User: Which surface does this nanobody cover? Its target is the ribonuclease P protein component from Saccharospirillaceae.

Target: MQKPFGFRRDLRLLSPAQFRTVFDQVDVKAPAEHCLLLARHNSENRPRLGFILSKKNVRLAVQRNRIKRYAREYLRLHQQELPPLDIIFMGRKGLGSLSDAELHRLVRKQFEKLSRRARS

Starting nanobody: EVQLVESGGGLVQPGGSLTLSCAASGFTISKYNTAWYRQAPGKKRELVAGITLNGGTWYMDSVKGRFTISRDNAKNSVYLQMNSLRAEDTAVYYCATQVTSGLYDYNVWGQGTLVTVSS

Predicted structure:
Amino acid sequence: MQKPFGFRRDLRLLSPAQFRTVFDQVDVKAPAEHCLLLARHNSENRPRLGFILSKKNVRLAVQRNRIKRYAREYLRLHQQELPPLDIIFMGRKGLGSLSDAELHRLVRKQFEKLSRRARS
Amino acid sequence: EVQLVESGGGLVQPGGSLTLSCAASGFTISKYNTAWYRQAPGKKRELVAGITLNGGTWYMDSVKGRFTISRDNAKNSVYLQMNSLRAEDTAVYYCATQVTSGLYDYNVWGQGTLVTVSS
């Protein structure tokens, strides 16, 4: 086993160019009331996750960080259920107000939808 | 040491078939997701097909219906059956396995095998 990592930079979308690449060709979408997942197959043979959580839609930094933590933890535990996708998690109104239980269920539901739609 | 070795590439006429093999050593390939990628001269490497540890498969639209990915656990190998080959399928084909325990991972990549489809 080479070097193990936690949820680190190699599983993140970080640069504007990486985000633009996904937007240029969206292969899979998973829309919901409070979020939208957009994804594109990548050449890295691993998932990568990025966020668009505007202050307009998710006002408090603590709320944005909580959302990121839940989504990253889900991917950490379930990445073997996905093709190699670059994934953008976009927040919509109401996302920051969800309880912990609601947020956990939403994250699970949306990644499962993304997974089903990516498998064909 | 962990290793993937591709084989089965070669020269084939349009409409022909080839089977690529991806043999794993140093780890159990069925525990992880494995995918085939290809890179044509002057182009970026692109996903072709993949298989999950649970046997689920996915294919890019350009190969769907013509290519089949499979796994033989006894031989610790993944295969890509390529039928109805076209000139645009000419590329070096690589397999890659995501060896992970949760989010801790690394990829194992093979060296590549050349497929040339030429009339």
């Amino acid at each position: 086993m080479q070097k193990p990592f936690g949820f680190r930079r190699d599983l993140r979308l970080l640069s504007p160019a990486q985000f633009r690449t996904v937007f240029d060709q969206v292969d899979v979408k998973a829309p919901a009331e409070h979020c939208l997942l957009l994804a594109r197959h990548n050449s890295e043979n691993r998932p990568r996750l990025g966020f668009i959580l505007s202050k307009k839609n998710v006002r408090l930094a603590v709320q944005r960080n909580r959302i990121k933590r839940y989504a990253r933890e889900y991917l950490r535990l379930h990445q073997q259920e996905l093709p190699p996708l670059d994934i953008i998690f976009m927040g919509r109104k109401g996302l920051g107000s969800l309880s912990d239980a609601e947020l956990h269920r939403l994250v699970r539901k949306q990644f499962e939808k993304l997974s089903r739609r990516a498998r064909s | 040491e962990v290793q993937l070795v591709e084989s089965g590439g070669g020269l084939v006429q349009p409409g022909g078939s080839l089977t690529l093999s991806c043999a794993a050593s140093g780890f159990t390939i069925s525990k992880y997701n494995t995918a085939w990628y290809r890179q044509a001269p002057g182009k970026k490497r692109e996903l072709v097909a993949g298989i999950t540890l649970n046997g689920g498969t996915w294919y890019m639209d350009s190969v769907k219906g013509r290519f089949t990915i499979s796994r033989d656990n006894a031989k610790n190998s993944v295969y890509l059956q390529m039928n109805s080959l076209r000139a645009e399928d000419t590329a070096v084909y690589y397999c890659a396995t995501q060896v992970t325990s949760g989010l801790y991972d690394y990829n194992v990549w093979g060296q590549g095998t050349l497929v040339t489809v030429s009339s």

Reply: It covers the target's H41 to R46 loop, a helix end at Q79 and Q80, the following loop through P84, and parts of both termini. Numbering is sequential along each chain, with no antibody scheme applied. All structures and outcomes here are computed predictions, untested by experiment.

User: What does W to Y at nanobody position 58 do?

Reply: W58, in CDR2, lies against the target's P83 and P84. Computed binding goes up sharply, making this mutant the best design so far. Tyrosine keeps both proline contacts, while binder Y32 gains contact with target Q80, and binder N33 and L53 gain hydrogen bonds to the backbone of Q79 and Q80, respectively. The smaller ring may let the neighbouring loops settle onto the helix end.

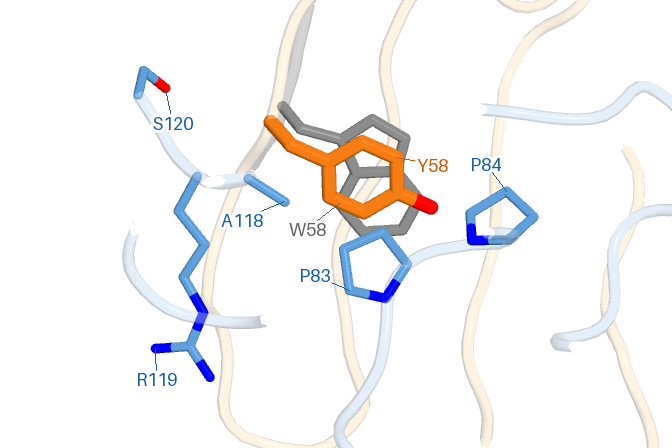
W to Y at position 58, with the old side chain gray, the new one orange, and target residues including P83 and P84 blue. Dashes in these pictures mark polar contacts in a single prediction; only those that persist from model to model count as bonds in the text.

User: And Y to E at position 32 with D to E at 105?

Reply: Y32, in CDR1, rests on target Q80, and D105, in CDR3, grazes target Q79. The pair is expected to reduce affinity greatly and is dropped. The mutant has no reliable modelled placement, so contacts cannot show which edit is responsible.

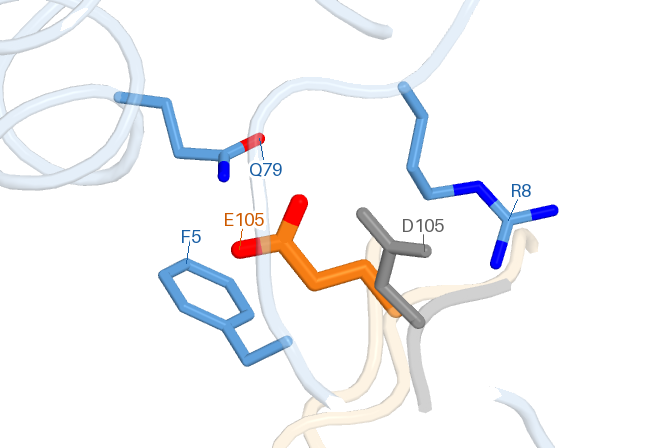
D to E at position 105, overlaid on the earlier pose near target F5, R8 and Q79.

User: What about T to F at position 97 with Y to R at 104?

Reply: Within CDR3, T97 brushes target N45 and Y104 has no consistent partner. Computed binding falls steeply, so neither edit stays. The binding geometry becomes uncertain; added bulk or charge might disturb the loop, but the two cannot be separated.

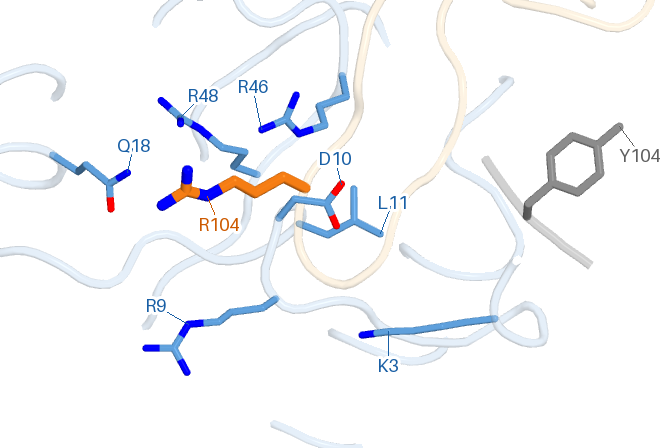
Y to R at position 104, overlaid on the earlier pose with target residues including R9, D10 and R46.

User: How does S to V at position 101 fare?

Reply: S101, in CDR3, makes no lasting target contact. Predicted affinity is essentially unchanged, and serine stays. Valine finds no partner either, which probably explains the indifference despite some shifted contacts elsewhere.

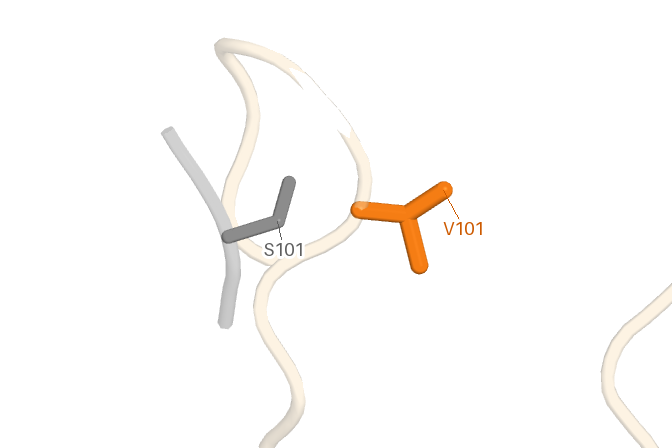
S to V at position 101, with no target residue near enough to draw.

User: What happens with N to Q at position 33 and D to S at 105?

Reply: N33, in CDR1, hydrogen-bonds to the target backbone at Q79 and L82 and also engages Q80, while D105 only skims Q79. Computed binding goes up, and both edits are carried forward. Q33 keeps Q80 and bonds to target N45, while S105 lies against target F5 with a backbone-to-backbone hydrogen bond. Longer reach at 33 or a small, uncharged residue at 105 could be responsible.

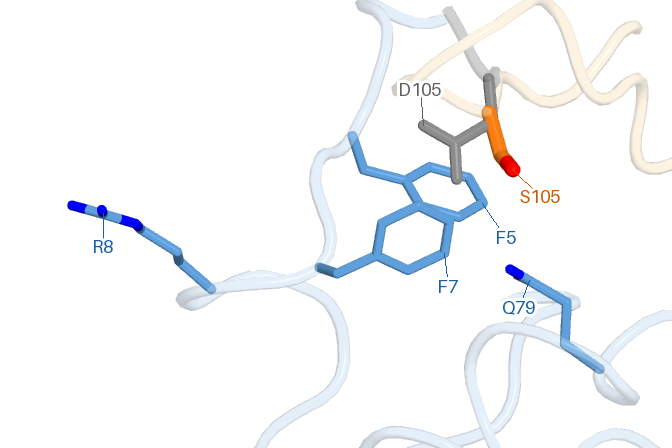
D to S at position 105, beside target F5, F7, R8 and Q79.

User: And Y to H at position 32?

Reply: Y32 leans on target Q80. Computed binding holds roughly level, so tyrosine remains. Histidine hydrogen-bonds to Q80 while the backbone of binder Q33 loses its bond there, possibly an even trade.

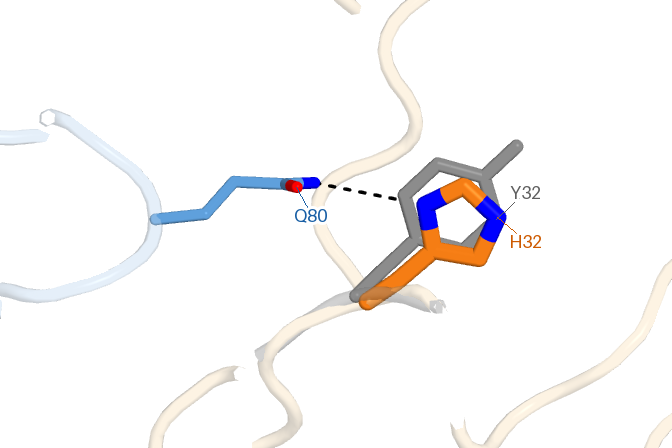
Y to H at position 32, beside target Q80.

User: What about Y to M at position 106?

Reply: Y106, in CDR3, touches target M1 and P4. Little change in affinity is expected, and the edit is not kept. Methionine touches Q2 and P4, suggesting that the target's N-terminal stretch accommodates different hydrophobic shapes.

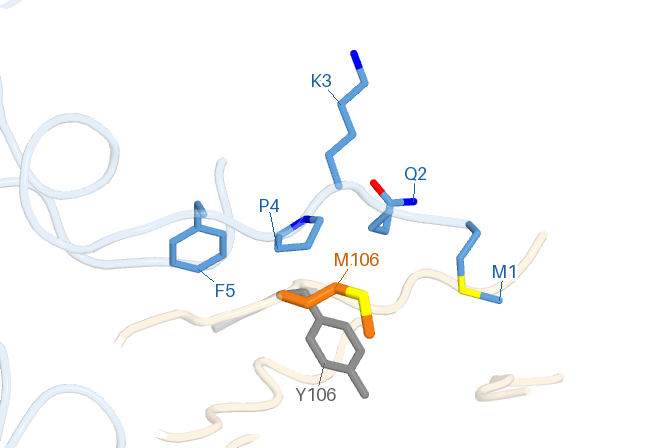
Y to M at position 106, with target M1 through F5.

User: And Y to W at that position?

Reply: The comparison is again with tyrosine on target M1 and P4. Computed binding hardly moves, so Y106 stays. Tryptophan retains only P4, and its larger ring apparently finds nothing more to cover.

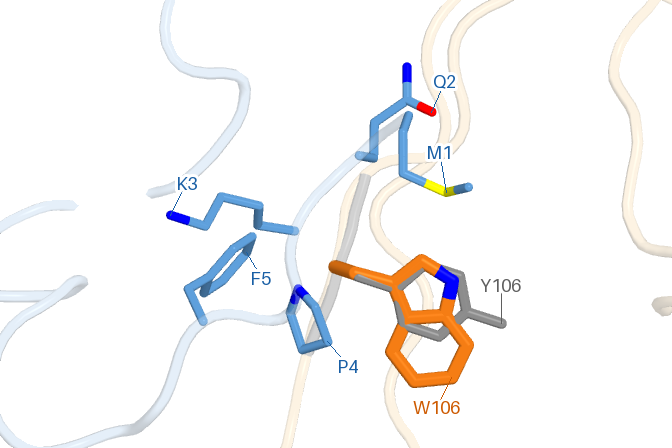
Y to W at position 106, with target M1 through F5.

User: What does Q to L at position 98 do?

Reply: Q98, in CDR3, touches target F5, hydrogen-bonds to Q79, and bonds through its backbone to Q80. This edit is expected to enhance affinity and joins the best design so far. Leucine keeps the backbone bond and nestles against F5 and Q79, while binder Q33 switches from target N45 to the backbone of Q79 and L82. A nonpolar side chain probably suits the space beside the phenylalanine ring better than an amide does.

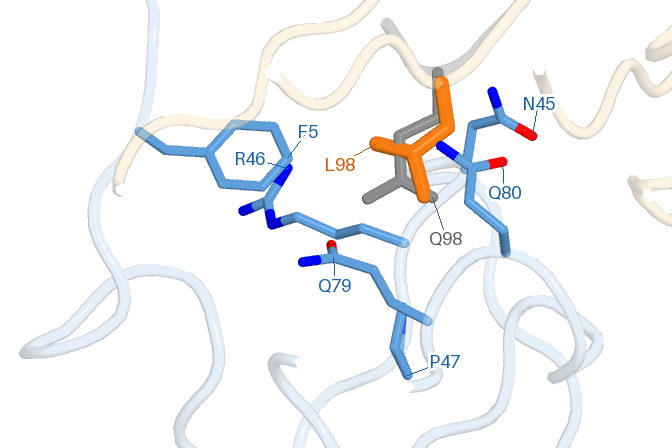
Q to L at position 98, among target residues including F5, Q79 and Q80.

User: How about Y to T at position 104?

Reply: Y104 now grazes target F5. Predicted affinity stays about the same, and tyrosine is retained. Threonine merely brushes P4, so neither side chain seems to contribute much directly.

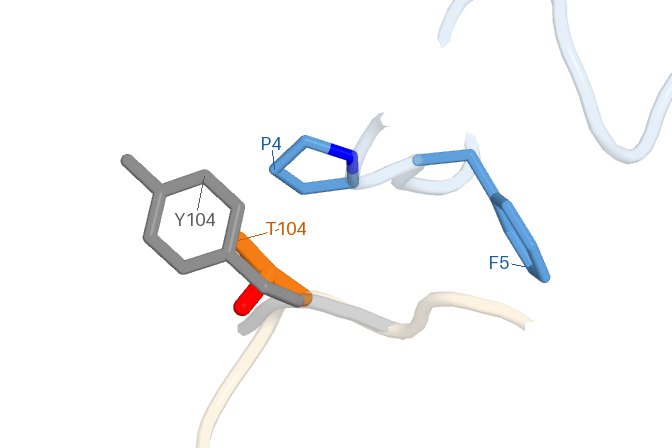
Y to T at position 104, near target P4 and F5.

User: And N to H at position 107?

Reply: N107, in CDR3, sits against target N45 and hydrogen-bonds to it and to the backbone of E44. Computed binding goes down sharply, so asparagine stays. Histidine touches target Q2, F5, N45 and R46 and still bonds to N45, but the E44 bond disappears, as does the bond from binder A96 to N45. The ring may crowd this loop, so touching more residues need not mean a better fit.

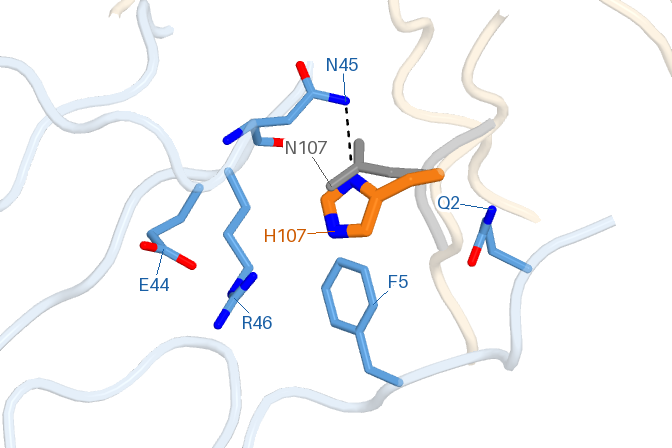
N to H at position 107, with target Q2, F5 and E44 through R46.

User: What about T to K at position 57?

Reply: T57, in CDR2, has only glancing contact with target R119. No real shift in affinity is predicted, and the edit is left out. Lysine is just as peripheral, which probably makes its charge unimportant.

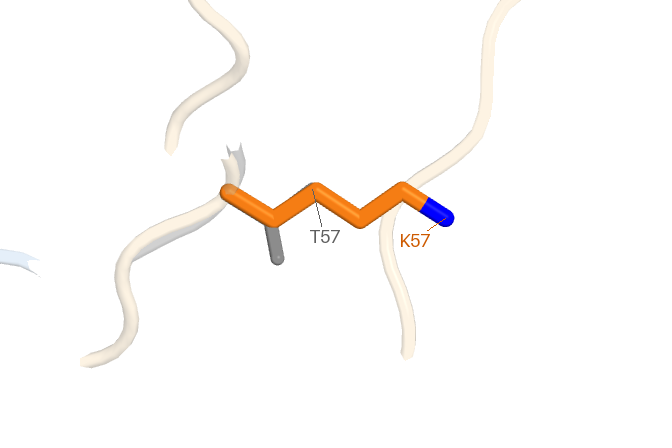
T to K at position 57, with no target residue close enough to show.

User: What follows from Q to R at position 33 with Y to D at 106?

Reply: Q33 engages target Q80 and the backbone of Q79 and L82, while Y106 rests on target P4. Computed binding goes down, and the mutant is set aside. Arginine keeps those contacts and adds a bond to N45, but aspartate leaves P4 and only skims M1 and R46. Binder L98 also shifts from F5 and Q79 to R46. Lost nonpolar contact may be the cost, though neither edit is isolated.

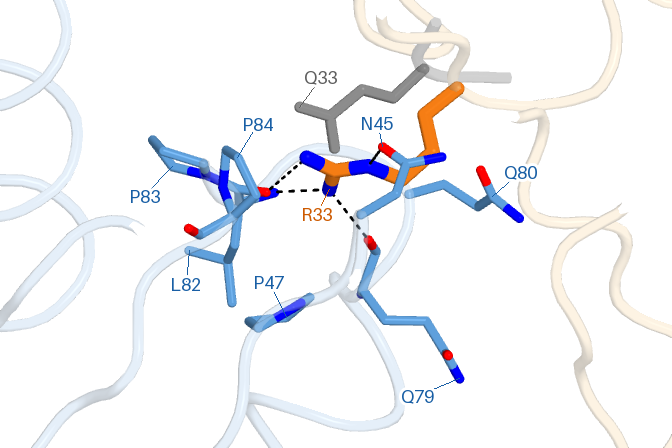
Q to R at position 33, with target residues including N45, Q79, Q80 and L82.

User: And Y to Q at position 32 with N to V at 107?

Reply: Y32 lies on target Q80, and N107 bonds to target E44 and N45. Predicted affinity is about level, so neither edit is adopted. Q32 hydrogen-bonds to Q80, and valine fits against N45 and R46 without asparagine's bonds. Alongside histidine at 107, this suggests that size matters more there than hydrogen bonding, although the edit at 32 could be compensating.

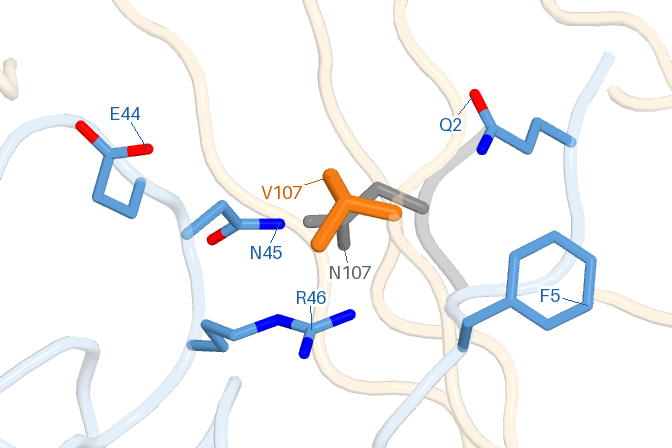
N to V at position 107, with target Q2, F5 and E44 through R46.

User: How does T to N at position 100 fare?

Reply: T100, in CDR3, touches target Q79 and Q80 and hydrogen-bonds to the latter. Computed binding is much the same, and threonine stays. Asparagine gives up the close packing but preserves the Q80 bond, which may be enough.

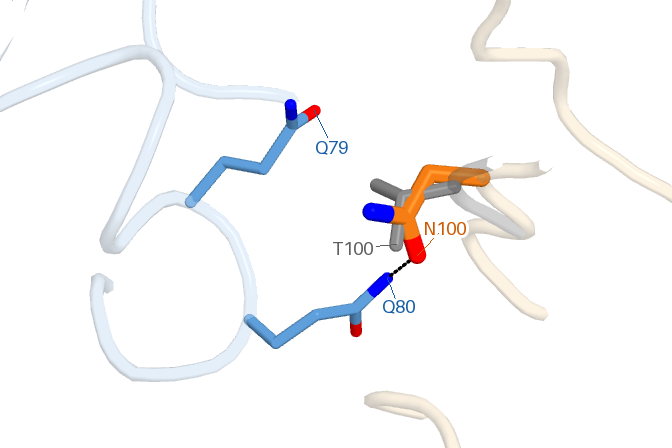
T to N at position 100, beside target Q79 and Q80.

User: What about Q to V at position 33 with L to H at 53?

Reply: Q33 bonds to the target backbone at Q79 and L82, and both it and L53, in CDR2, engage Q80. Together the edits are expected to reduce affinity, so they are discarded. Both positions keep Q80 and histidine adds E81, but valine's side chain cannot hydrogen-bond, and binder N54 and A96 lose their bonds to target E81 and N45. These polar losses plausibly explain the decline, with either edit potentially at fault.

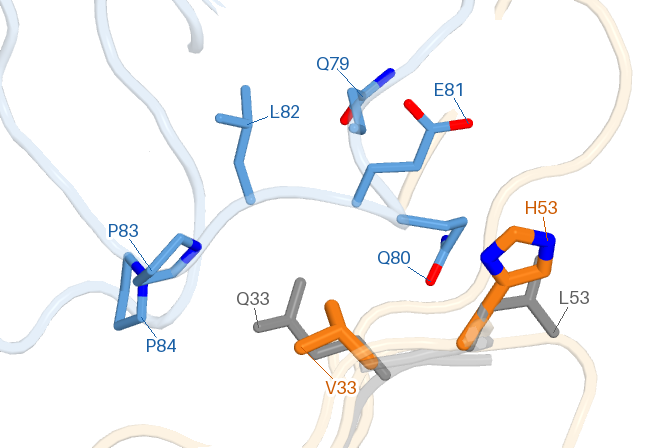
Q to V at position 33 and L to H at position 53, with target Q79 through P84.

User: And Y to H at position 32, now with L98 present?

Reply: Y32 still rests on target Q80. Again computed binding scarcely changes, and tyrosine is kept. Histidine's hydrogen bond to Q80 seems to substitute for the tyrosine contact.

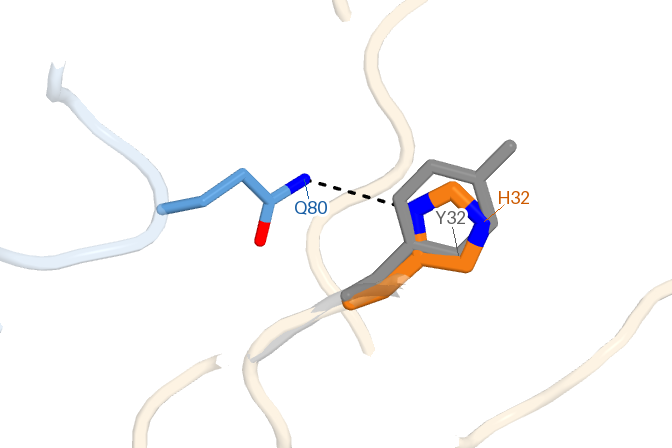
Y to H at position 32, next to target Q80.

User: Which design is best overall?

Reply: It combines W to Y at position 58, N to Q at 33, D to S at 105 and Q to L at 98, and its computed binding is far above that of the start.

Its sequence is: EVQLVESGGGLVQPGGSLTLSCAASGFTISKYQTAWYRQAPGKKRELVAGITLNGGTYYMDSVKGRFTISRDNAKNSVYLQMNSLRAEDTAVYYCATLVTSGLYSYNVWGQGTLVTVSS

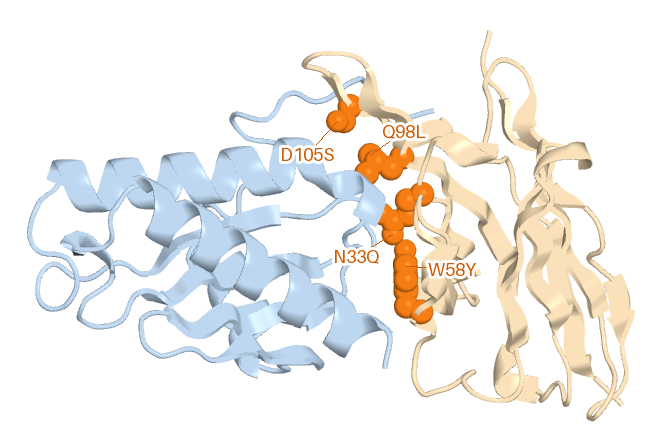
The whole final complex, with the target pale blue, the binder pale orange and side chains that differ from the start as orange spheres.

User: What does this target want from a binder?

Reply: The predictions favor tyrosine over tryptophan at binder position 58, against target P83 and P84, and leucine at 98, against F5 and Q79. They also favor, as a pair, glutamine at 33 bonding to the backbone at the helix end and serine at 105 lying along F5. Binder Y32, L53 and T100 surround target Q80, with neutral polar alternatives tolerated at 32 and 100. Binder Y37, A96 and N107 hold target N45, where 107 appears to need a compact side chain, while 106 accepts various large hydrophobic residues against P4.

The clearest thing to avoid is histidine at 107. Computed binding also drops in every paired mutant that introduces new charged side chains, and with valine at 33 plus histidine at 53, though individual blame is unresolved. The single edits at peripheral positions 57, 101 and 104 offer no predicted gain.